User: The target is the cell fate regulator YlbF (YheA/YmcA/DUF963 family) from Acidaminobacter.

Target sequence: MNVYDAANTLAHAIKNSEEYKNYKHMETAIKTHEPVKKMIDDFHAKQFELQKKQLSGETPSEFEMKQLQKLAETASVDPLARDFLTAEMRFSLMMQDVSKILSDVMEVEKLQ

Starting antibody Fv, heavy (HC) and light (LC) chains each numbered sequentially: VH: EVQLVESGGGLVKPGGSLKLSCAASGFTFSNYYMSWVRQTPEKRLEWVAMISYDGNKKYYPDSVKGRFTISRDNAKNTLYLQMSSLRSEDTAMYYCARIILFYSLDYWGQGTLVTVSA VL: DIQMTQSPASQSASLGESVTITCLASQTISFFLAWYQQKPGKSPQLLIYAVLLLADGVPSRFSGSGSGTKFSFKISSLQAEDFVSYYCQQSASDPLTFGGGTKLEIK

Predicted complex (target, then binder):
């Protein structure tokens, strides 16, 4: 099997996974629900903001954590927002694992 | 106030069957995935089943697959667990639990005891 | 299946101290980690989900941290009601699995 055949096989396996199917289903399910999209966007924006702080070595404040908590609680009450965020995170984890497998062969210039 | 109340536990012989019920109140039952989780006499927690909003998707670990069936009646706000071909290792306290964000279990019932003994 | 290794199995401490409980996952689980408290004769109760988010009504002396495969649960300023059992749970992959539990006992 050549490299391109293997890559296509991987893509097919991803598309047939429960993680991909659930994520794509939820993407369609929220498409016309603007209030749900807003809840998701607000959660993502805060999550991204805190993630940037952690990468720079900062610790989120108690206030910032409570803001994320409230956004998570709001999303958790709405079945569409809850299911989208859960499906998205599981799919993201699967893709991160795939990327990690590939990173061993993609590290060309890593110096000590 | 969210309440989950299990019933139907008891003593049963190996190979026997039992049906558990969980009455839900204080929330919109049909808006939540629901789960059964059991606790063995050794205090180990084991996930047993999960069911989608309309009951169309059901999930089980290999240890109970083919022997246990989760179901729900949204009109009666009731979750069920039909257990068959019971074994001694199925002896446990069985909890009904509500699933929220990231498949966390935010509310649990008081449990109903199932004892499988010759 | 993802195995959750929880340590220690039991821990002694005094009122007002802090304790840390650890869960180790057999593979990366991202934010799919929850912590539960169980009082004797009672059902488990959600304390923390998504590694670090407090469930509604949970006091701020409880906290969670970690990433990848290693996760910690901390109780600061221990109170009498905290000397009970604790469990972690992963939900990154089916089947959902729990740690073996930690019983916290008063010294």
């Amino acid at each position: 099997m050549n490299v391109y055949d293997a890559a296509n096989t991987l893509a097919h396996a991803i598309k047939n996974s429960e993680e991909y199917k659930n994520y794509k289903h939820m993407e369609t399910a929220i498409k016309t629900h603007e209030p749900v999209k807003k809840m998701i966007d607000d959660f993502h924006a805060k999550q991204f903001e805190l993630q940037k702080k952690q990468l720079s070595g900062e610790t989120p404040s108690e206030f910032e954590m409570k803001q994320l908590q409230k956004l998570a609680e709001t999303a958790s009450v709405d079945p569409l927002a809850r299911d989208f965020l859960t499906a998205e995170m599981r799919f993201s984890l699967m893709m991160q694992d795939v990327s990690k497998i590939l990173s061993d062969v993609m590290e060309v210039e890593k110096l000590q | 106030e969210v309440q989950l109340v299990e019933s139907g536990g008891g003593l049963v012989k190996p190979g026997g069957s039992l049906k558990l019920s969980c009455a839900a109140s204080g929330f919109t039952f049909s808006n939540y995935y629901m789960s059964w989780v059991r606790q063995t006499p050794e205090k180990r927690l084991e996930w047993v089943a999960m069911i989608s909003y309309d009951g169309n998707k059901k999930y089980y670990p290999d240890s109970v697959k083919g022997r246990f069936t989760i179901s729900r009646d949204n009109a009666k706000n009731t979750l069920y667990l039909q257990m068959s071909s019971l074994r001694s290792e199925d002896t446990a306290m069985y909890y009904c639990a509500r699933i929220i964000l990231f498949y966390s279990l935010d509310y649990w019932g008081q449990g109903t005891l199932v004892t499988v003994s010759a | 299946d993802i195995q959750m290794t929880q340590s220690p199995a039991s821990q002694s401490a005094s009122l007002g101290e802090s304790v840390t409980i650890t869960c180790l996952a057999s593979q990366t689980i991202s934010f799919f980690l929850a912590w539960y408290q169980q009082k004797p004769g009672k059902s488990p109760q959600l304390l923390i989900y998504a590694v670090l988010l407090l469930a509604d009504g949970v006091p701020s002396r409880f906290s969670g941290s970690g990433s990848g495969t290693k996760f910690s649960f901390k109780i600061s300023s221990l109170q009498a009601e905290d000397f009970v059992s604790y469990y972690c749970q992963q939900s990154a992959s089916d089947p959902l699995t729990f740690g073996g539990g930690t019983k916290l006992e008063i010294k």

Expert: All structures and outcomes here come from predictions, not from binding measurements.

User: What does HC p.Leu101Arg + LC p.Leu52Phe + LC p.Asp56Asn do?

Expert: It is computed to be strongly unfavorable, with no reliable pose, so the starting design remains the baseline. HC Leu101 rests against target Ala72, Arg82 and Leu85, where arginine might be repelled by Arg82. The changes at LC Leu52, against target Met65, and LC Asp56, near target Glu73, could also contribute.

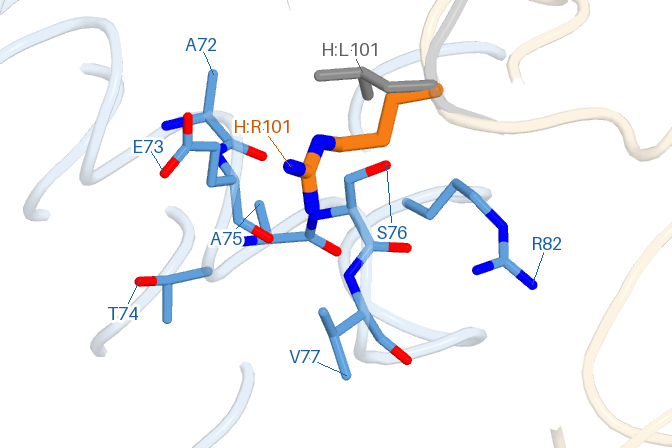
HC p.Leu101Arg overlaid on the baseline pose near target Ala72 and Arg82, with old side chains gray, new ones orange and target residues blue. These views use one predicted model apiece and draw its polar contacts as dashes; some don't hold up in repeat predictions, and the text doesn't count them.

User: And HC p.Tyr32Phe + LC p.Thr28Asn?

Expert: The modelled interface improves, and this becomes the baseline. In CDR-L1, Asn28 keeps the contact with target Leu93, and its longer amide side chain plausibly explains new hydrogen bonds to target Gln96 and Asp97. HC Phe32 still lies against target Arg82, while HC Ile100 and Leu101 now meet target Ser76. Neither mutation can be credited alone.

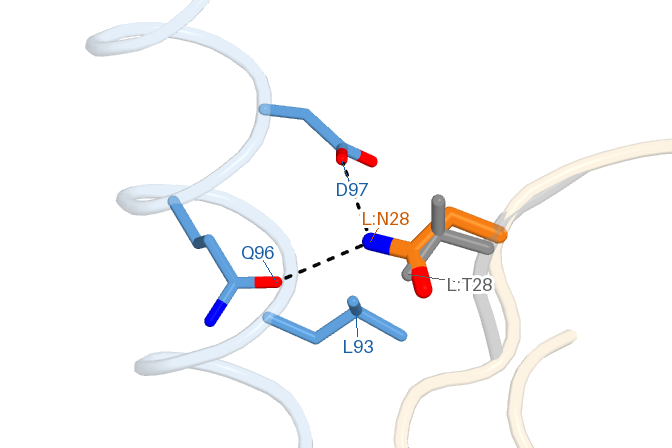
LC p.Thr28Asn with target Leu93, Gln96 and Asp97.

User: What about LC p.Leu54Ser + LC p.Ser93Tyr?

Expert: The pair is predicted to destabilize the complex and is dropped. LC Ser54 preserves the backbone hydrogen bond to target Gln69. LC Tyr93 trades a faint contact with target Arg90 for packing against target Leu93 and a hydrogen bond to Asp97. These contacts leave the decline unexplained.

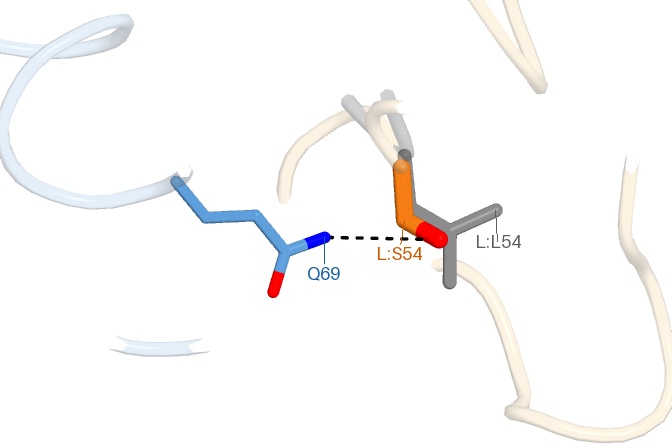
LC p.Leu54Ser with target Gln69.

User: How does HC p.Asn31Tyr + HC p.Tyr53Lys + LC p.Phe31Met fare?

Expert: It is more likely to bind, by the model, and all three carry forward. In CDR-H2, Lys53 turns a hydrogen bond with target Asp83 into a salt bridge and bonds to the target's Pro79 backbone. That may outweigh its closeness to the positive target Arg82. HC Tyr31 retains the contacts with target Pro79 and Arg82, while LC Met31 only grazes target Gln47 and Met89.

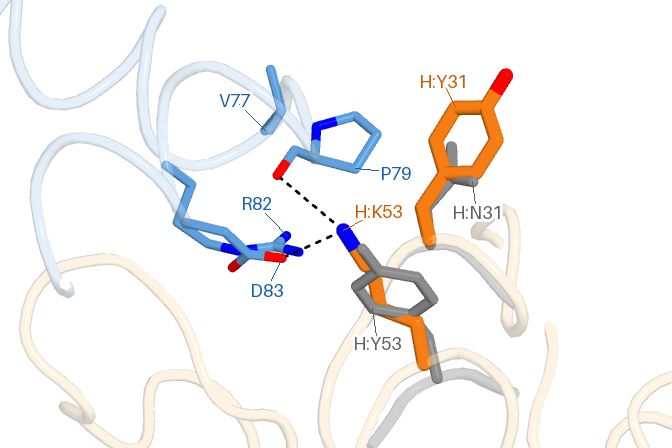
HC p.Tyr53Lys + HC p.Asn31Tyr with target Pro79, Arg82 and Asp83.

User: What comes of HC p.Lys53His + HC p.Phe102Trp + LC p.Leu54Ile?

Expert: The prediction hardly moves, so the baseline stays. HC His53 exchanges the salt bridge to target Asp83 for a hydrogen bond. The larger HC Trp102 reaches target Phe43 and bonds to the target's Leu85 backbone, perhaps compensating. LC Ile54 keeps the backbone bond to target Gln69.

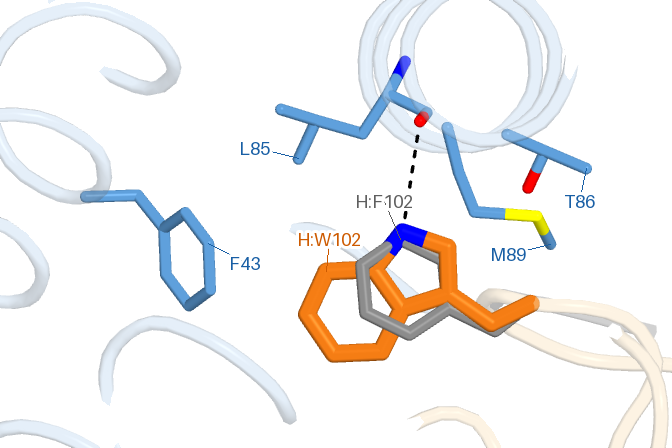
HC p.Phe102Trp with target Phe43, Leu85, Thr86 and Met89.

User: And LC p.Phe32Tyr + LC p.Leu53Met?

Expert: The modelled interface deteriorates sharply, and both are discarded. LC Phe32 covers target Met89, Arg90 and Leu93, and LC Leu53 meets target Leu68 and Gln69. The pose shifts, and neither replacement holds a stable contact. Either may fit its largely nonpolar patch poorly.

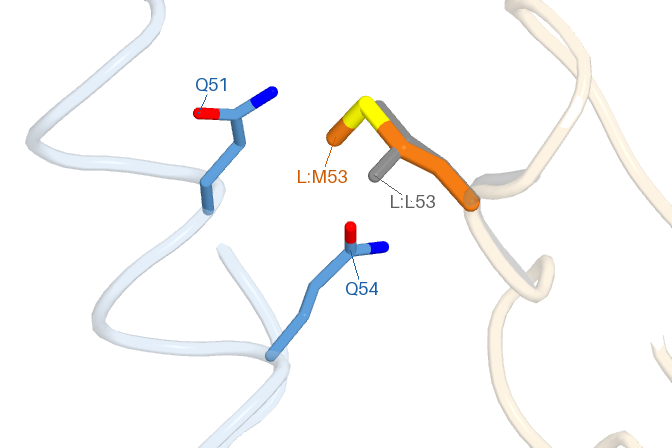
LC p.Leu53Met, with the old binder overlaid on the new pose, near target Gln51 and Gln54.

User: What happens with HC p.Tyr103Glu + LC p.Leu52Met?

Expert: This is computed to be favorable and becomes the baseline. In CDR-H3, tyrosine's packing against target Thr86 and Arg90 gives way to a salt bridge from Glu103 to Arg90, while LC Asp94 loses its own bridge to that arginine. LC Met52 still touches target Met65, and LC Met31 settles against target Met89. The new charge pair is a plausible cause, though it is not tested alone.

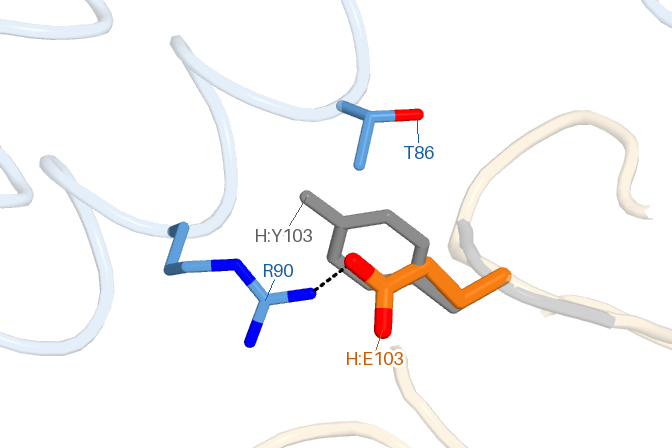
HC p.Tyr103Glu with target Thr86 and Arg90.

User: What about HC p.Phe32Tyr + HC p.Lys53Tyr?

Expert: The design is far less likely to bind, by the model, with no dependable pose, and is set aside. It alters the ring against target Val77 and Arg82 and removes the lysine that pairs with target Asp83. Both tyrosines are accommodated in the starting design, so their effect seems to depend on the surrounding mutations.

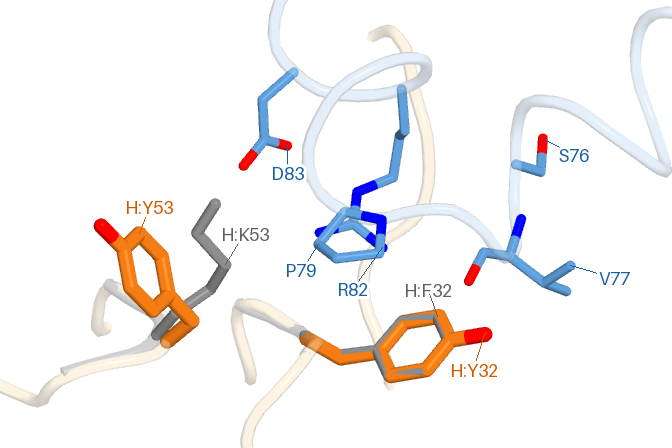
HC p.Lys53Tyr + HC p.Phe32Tyr overlaid on the baseline pose near target Val77, Arg82 and Asp83.

User: And LC p.Ala92Lys + LC p.Ser93Leu?

Expert: These are predicted to destabilize the complex severely, leaving no trustworthy pose, and are not kept. In CDR-L3, the Ala92 backbone bonds to target Arg90, which LC Ser93 just brushes. Added bulk or lysine's positive charge might disturb that arrangement.

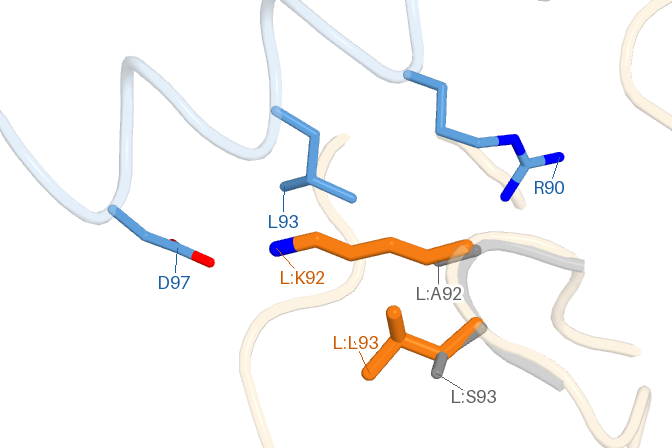
LC p.Ala92Lys + LC p.Ser93Leu overlaid on the baseline pose near target Arg90, Leu93 and Asp97.

User: How about HC p.Lys53Trp + LC p.Leu53Phe + LC p.Ser91Tyr?

Expert: The set is computed to be highly unfavorable, so the baseline stands. Rings replace the HC lysine paired with target Asp83, the LC leucine against target Leu68 and Gln69, and the LC serine whose backbone bonds to target Arg90. Crowding is possible, but without a reliable pose the cause is unclear.

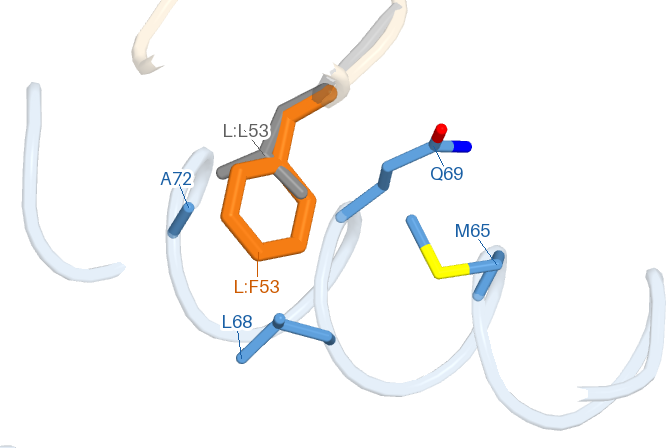
LC p.Leu53Phe overlaid on the baseline pose near target Leu68 and Gln69.

User: What does HC p.Phe102Tyr + LC p.Tyr49Gly do?

Expert: The modelled interface is about as good as before, and the baseline is unchanged. HC Tyr102 keeps phenylalanine's contacts with target Thr86 and Met89. Glycine at LC framework position 49 gives up the contact with target Ala72, which appears dispensable here, although HC Leu101 newly reaching target Phe43 may compensate.

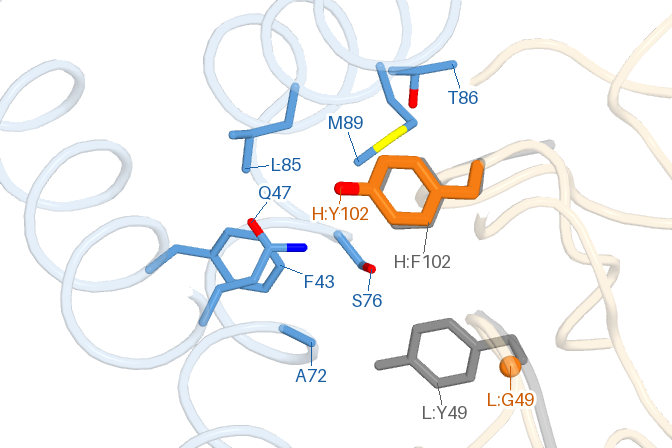
HC p.Phe102Tyr + LC p.Tyr49Gly with target Ala72, Thr86 and Met89.

User: And HC p.Phe102Leu + LC p.Phe32Leu + LC p.Asp56Glu?

Expert: Predicted binding is much less likely, and none is retained. Both leucines still touch target Met89, but HC Leu102 no longer packs against target Thr86, and LC Leu32 loses target Arg90 and Leu93. LC Glu56 loses contact with target Glu73. Leucine probably covers less of this helix than a flat ring does.

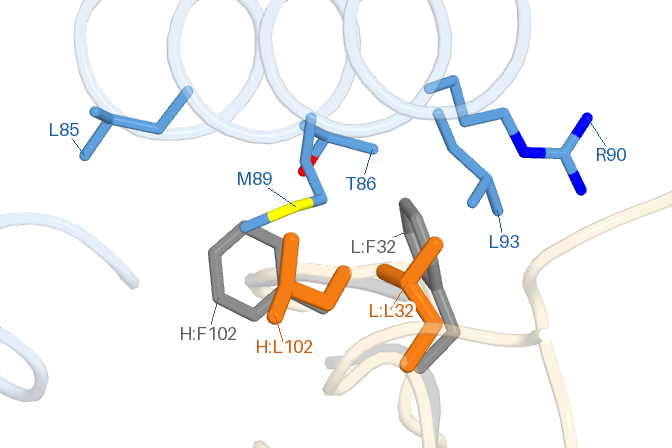
HC p.Phe102Leu + LC p.Phe32Leu with target Thr86, Met89, Arg90 and Leu93.

User: What about LC p.Tyr49Arg + LC p.Leu54Phe + LC p.Asp56Leu?

Expert: The modelled interface deteriorates drastically, with no credible pose, and the baseline holds. The original residues meet target Ala72, Gln69 and Glu73, respectively. Since glycine is tolerated at LC position 49, losing tyrosine alone seems an unlikely cause. The added charge or larger neighbors may matter more.

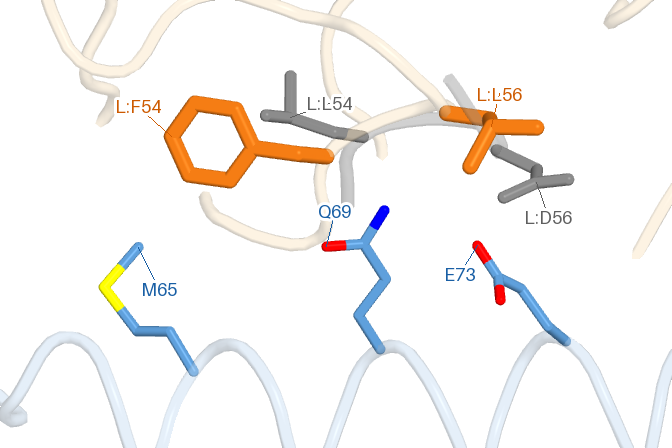
LC p.Leu54Phe + LC p.Asp56Leu with target Met65, Gln69 and Glu73.

User: How does LC p.Ile29Gln + LC p.Asp56Thr + LC p.Ser91Arg do?

Expert: It is computed to be roughly neutral and is not adopted. LC Thr56 replaces a like-charge encounter with a hydrogen bond to target Glu73. LC Arg91 keeps the backbone bond to target Arg90 but brings positive charge beside it, so the effects may cancel. LC Gln29, like isoleucine, only skims target Leu93.

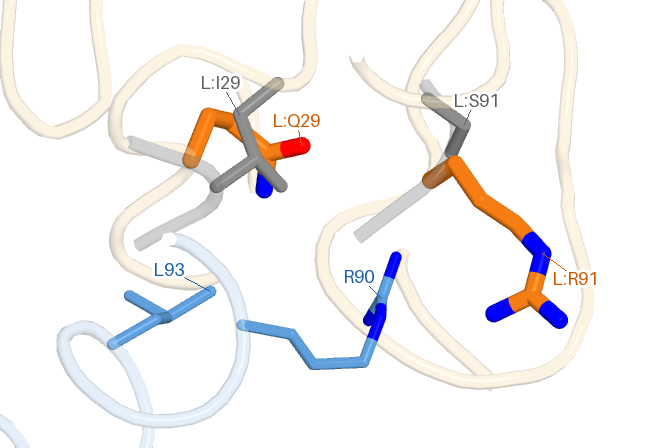
LC p.Ser91Arg + LC p.Ile29Gln with target Arg90 and Leu93.

User: And HC p.Phe102Tyr + LC p.Leu54Tyr?

Expert: The pair is predicted to destabilize the complex and is left behind. HC Tyr102 keeps its contacts and adds target Leu85. LC Tyr54 touches target Gln69 but loses the backbone bond, and LC contacts with target Met89, Arg90 and Leu93 thin out. HC Tyr102 is tolerated in an earlier trial, making LC Tyr54 the likelier cause.

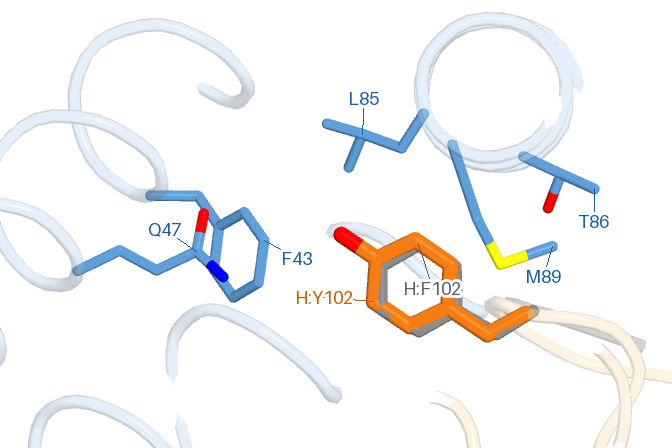
HC p.Phe102Tyr with target Leu85, Thr86 and Met89.

User: What comes of HC p.Leu101Ile + LC p.Phe32Ile?

Expert: Binding is far less likely, by the model, so the baseline remains. HC Ile101 loses target Ala72, LC Ile32 loses target Arg90, and nearby packing against target Ser76 and Val77 also thins. Isoleucine branches close to the backbone and may lack the reach these sites need.

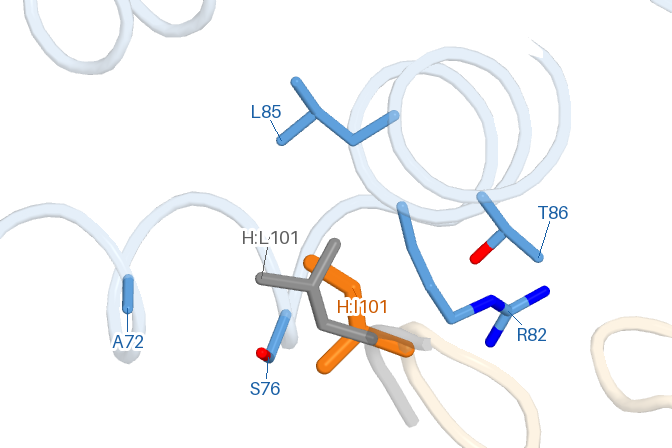
HC p.Leu101Ile with target Ala72, Ser76, Arg82 and Leu85.

User: What about LC p.Leu54Ile + LC p.Ser91Ile?

Expert: This is computed to be very unfavorable, yields no reliable pose and is dropped. The original residues make backbone bonds to target Gln69 and Arg90, respectively. LC Ile54 appears in an earlier neutral trial, so suspicion falls on LC Ile91. Arginine is tolerated there, suggesting a problem of shape or polarity rather than size alone.

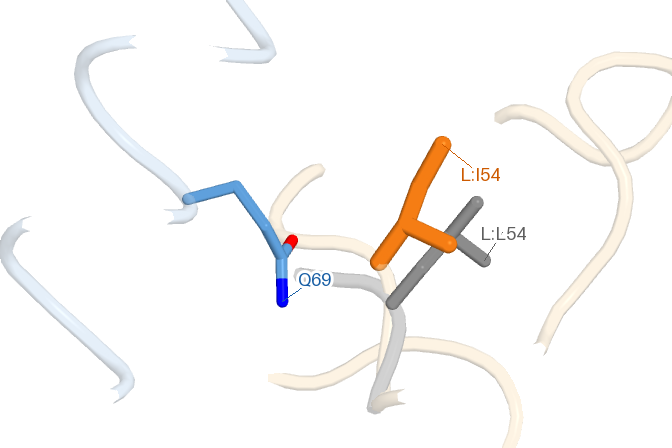
LC p.Leu54Ile with target Gln69.

User: Which design is best overall?

Expert: The baseline from the seventh trial is far more likely to bind than the start, by the model, and has a confidently predicted interface. It carries HC p.Asn31Tyr + HC p.Tyr32Phe + HC p.Tyr53Lys + HC p.Tyr103Glu + LC p.Thr28Asn + LC p.Phe31Met + LC p.Leu52Met.

Its sequence: VH: EVQLVESGGGLVKPGGSLKLSCAASGFTFSYFYMSWVRQTPEKRLEWVAMISKDGNKKYYPDSVKGRFTISRDNAKNTLYLQMSSLRSEDTAMYYCARIILFESLDYWGQGTLVTVSA VL: DIQMTQSPASQSASLGESVTITCLASQNISMFLAWYQQKPGKSPQLLIYAVMLLADGVPSRFSGSGSGTKFSFKISSLQAEDFVSYYCQQSASDPLTFGGGTKLEIK

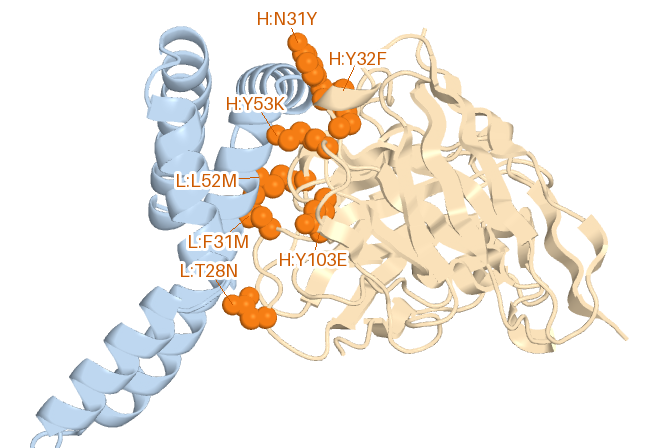
The whole final complex, with the target pale blue, the binder pale orange and side chains that differ from the start as orange spheres.

User: What does this target want from a binder?

Expert: The predictions favor nonpolar coverage of its helices, flanked by matched polar groups, though mutations always come in groups, so single-position preferences are inferences. The core is HC Leu101 against target Ala72, Ser76, Arg82 and Leu85, an aromatic at HC 102 over target Thr86 and Met89, and LC Phe32 across target Met89, Arg90 and Leu93. HC Tyr31 and Phe32 cover target Pro79 and Arg82, while LC Met52 and Leu53 cover target Met65, Leu68 and Gln69.

Around these, the model favors HC Lys53 opposite target Asp83, HC Glu103 opposite target Arg90, and LC Asn28 beside target Gln96 and Asp97. It also favors keeping the backbone bonds from LC 54 to target Gln69 and from LC 91 and 92 to target Arg90.

The changes to avoid, going by the predictions, are replacing LC Phe32, LC Leu53 or HC Leu101, putting rings at HC 53 or LC 54 in this design, and placing bulky hydrophobic residues at LC 91 or 93.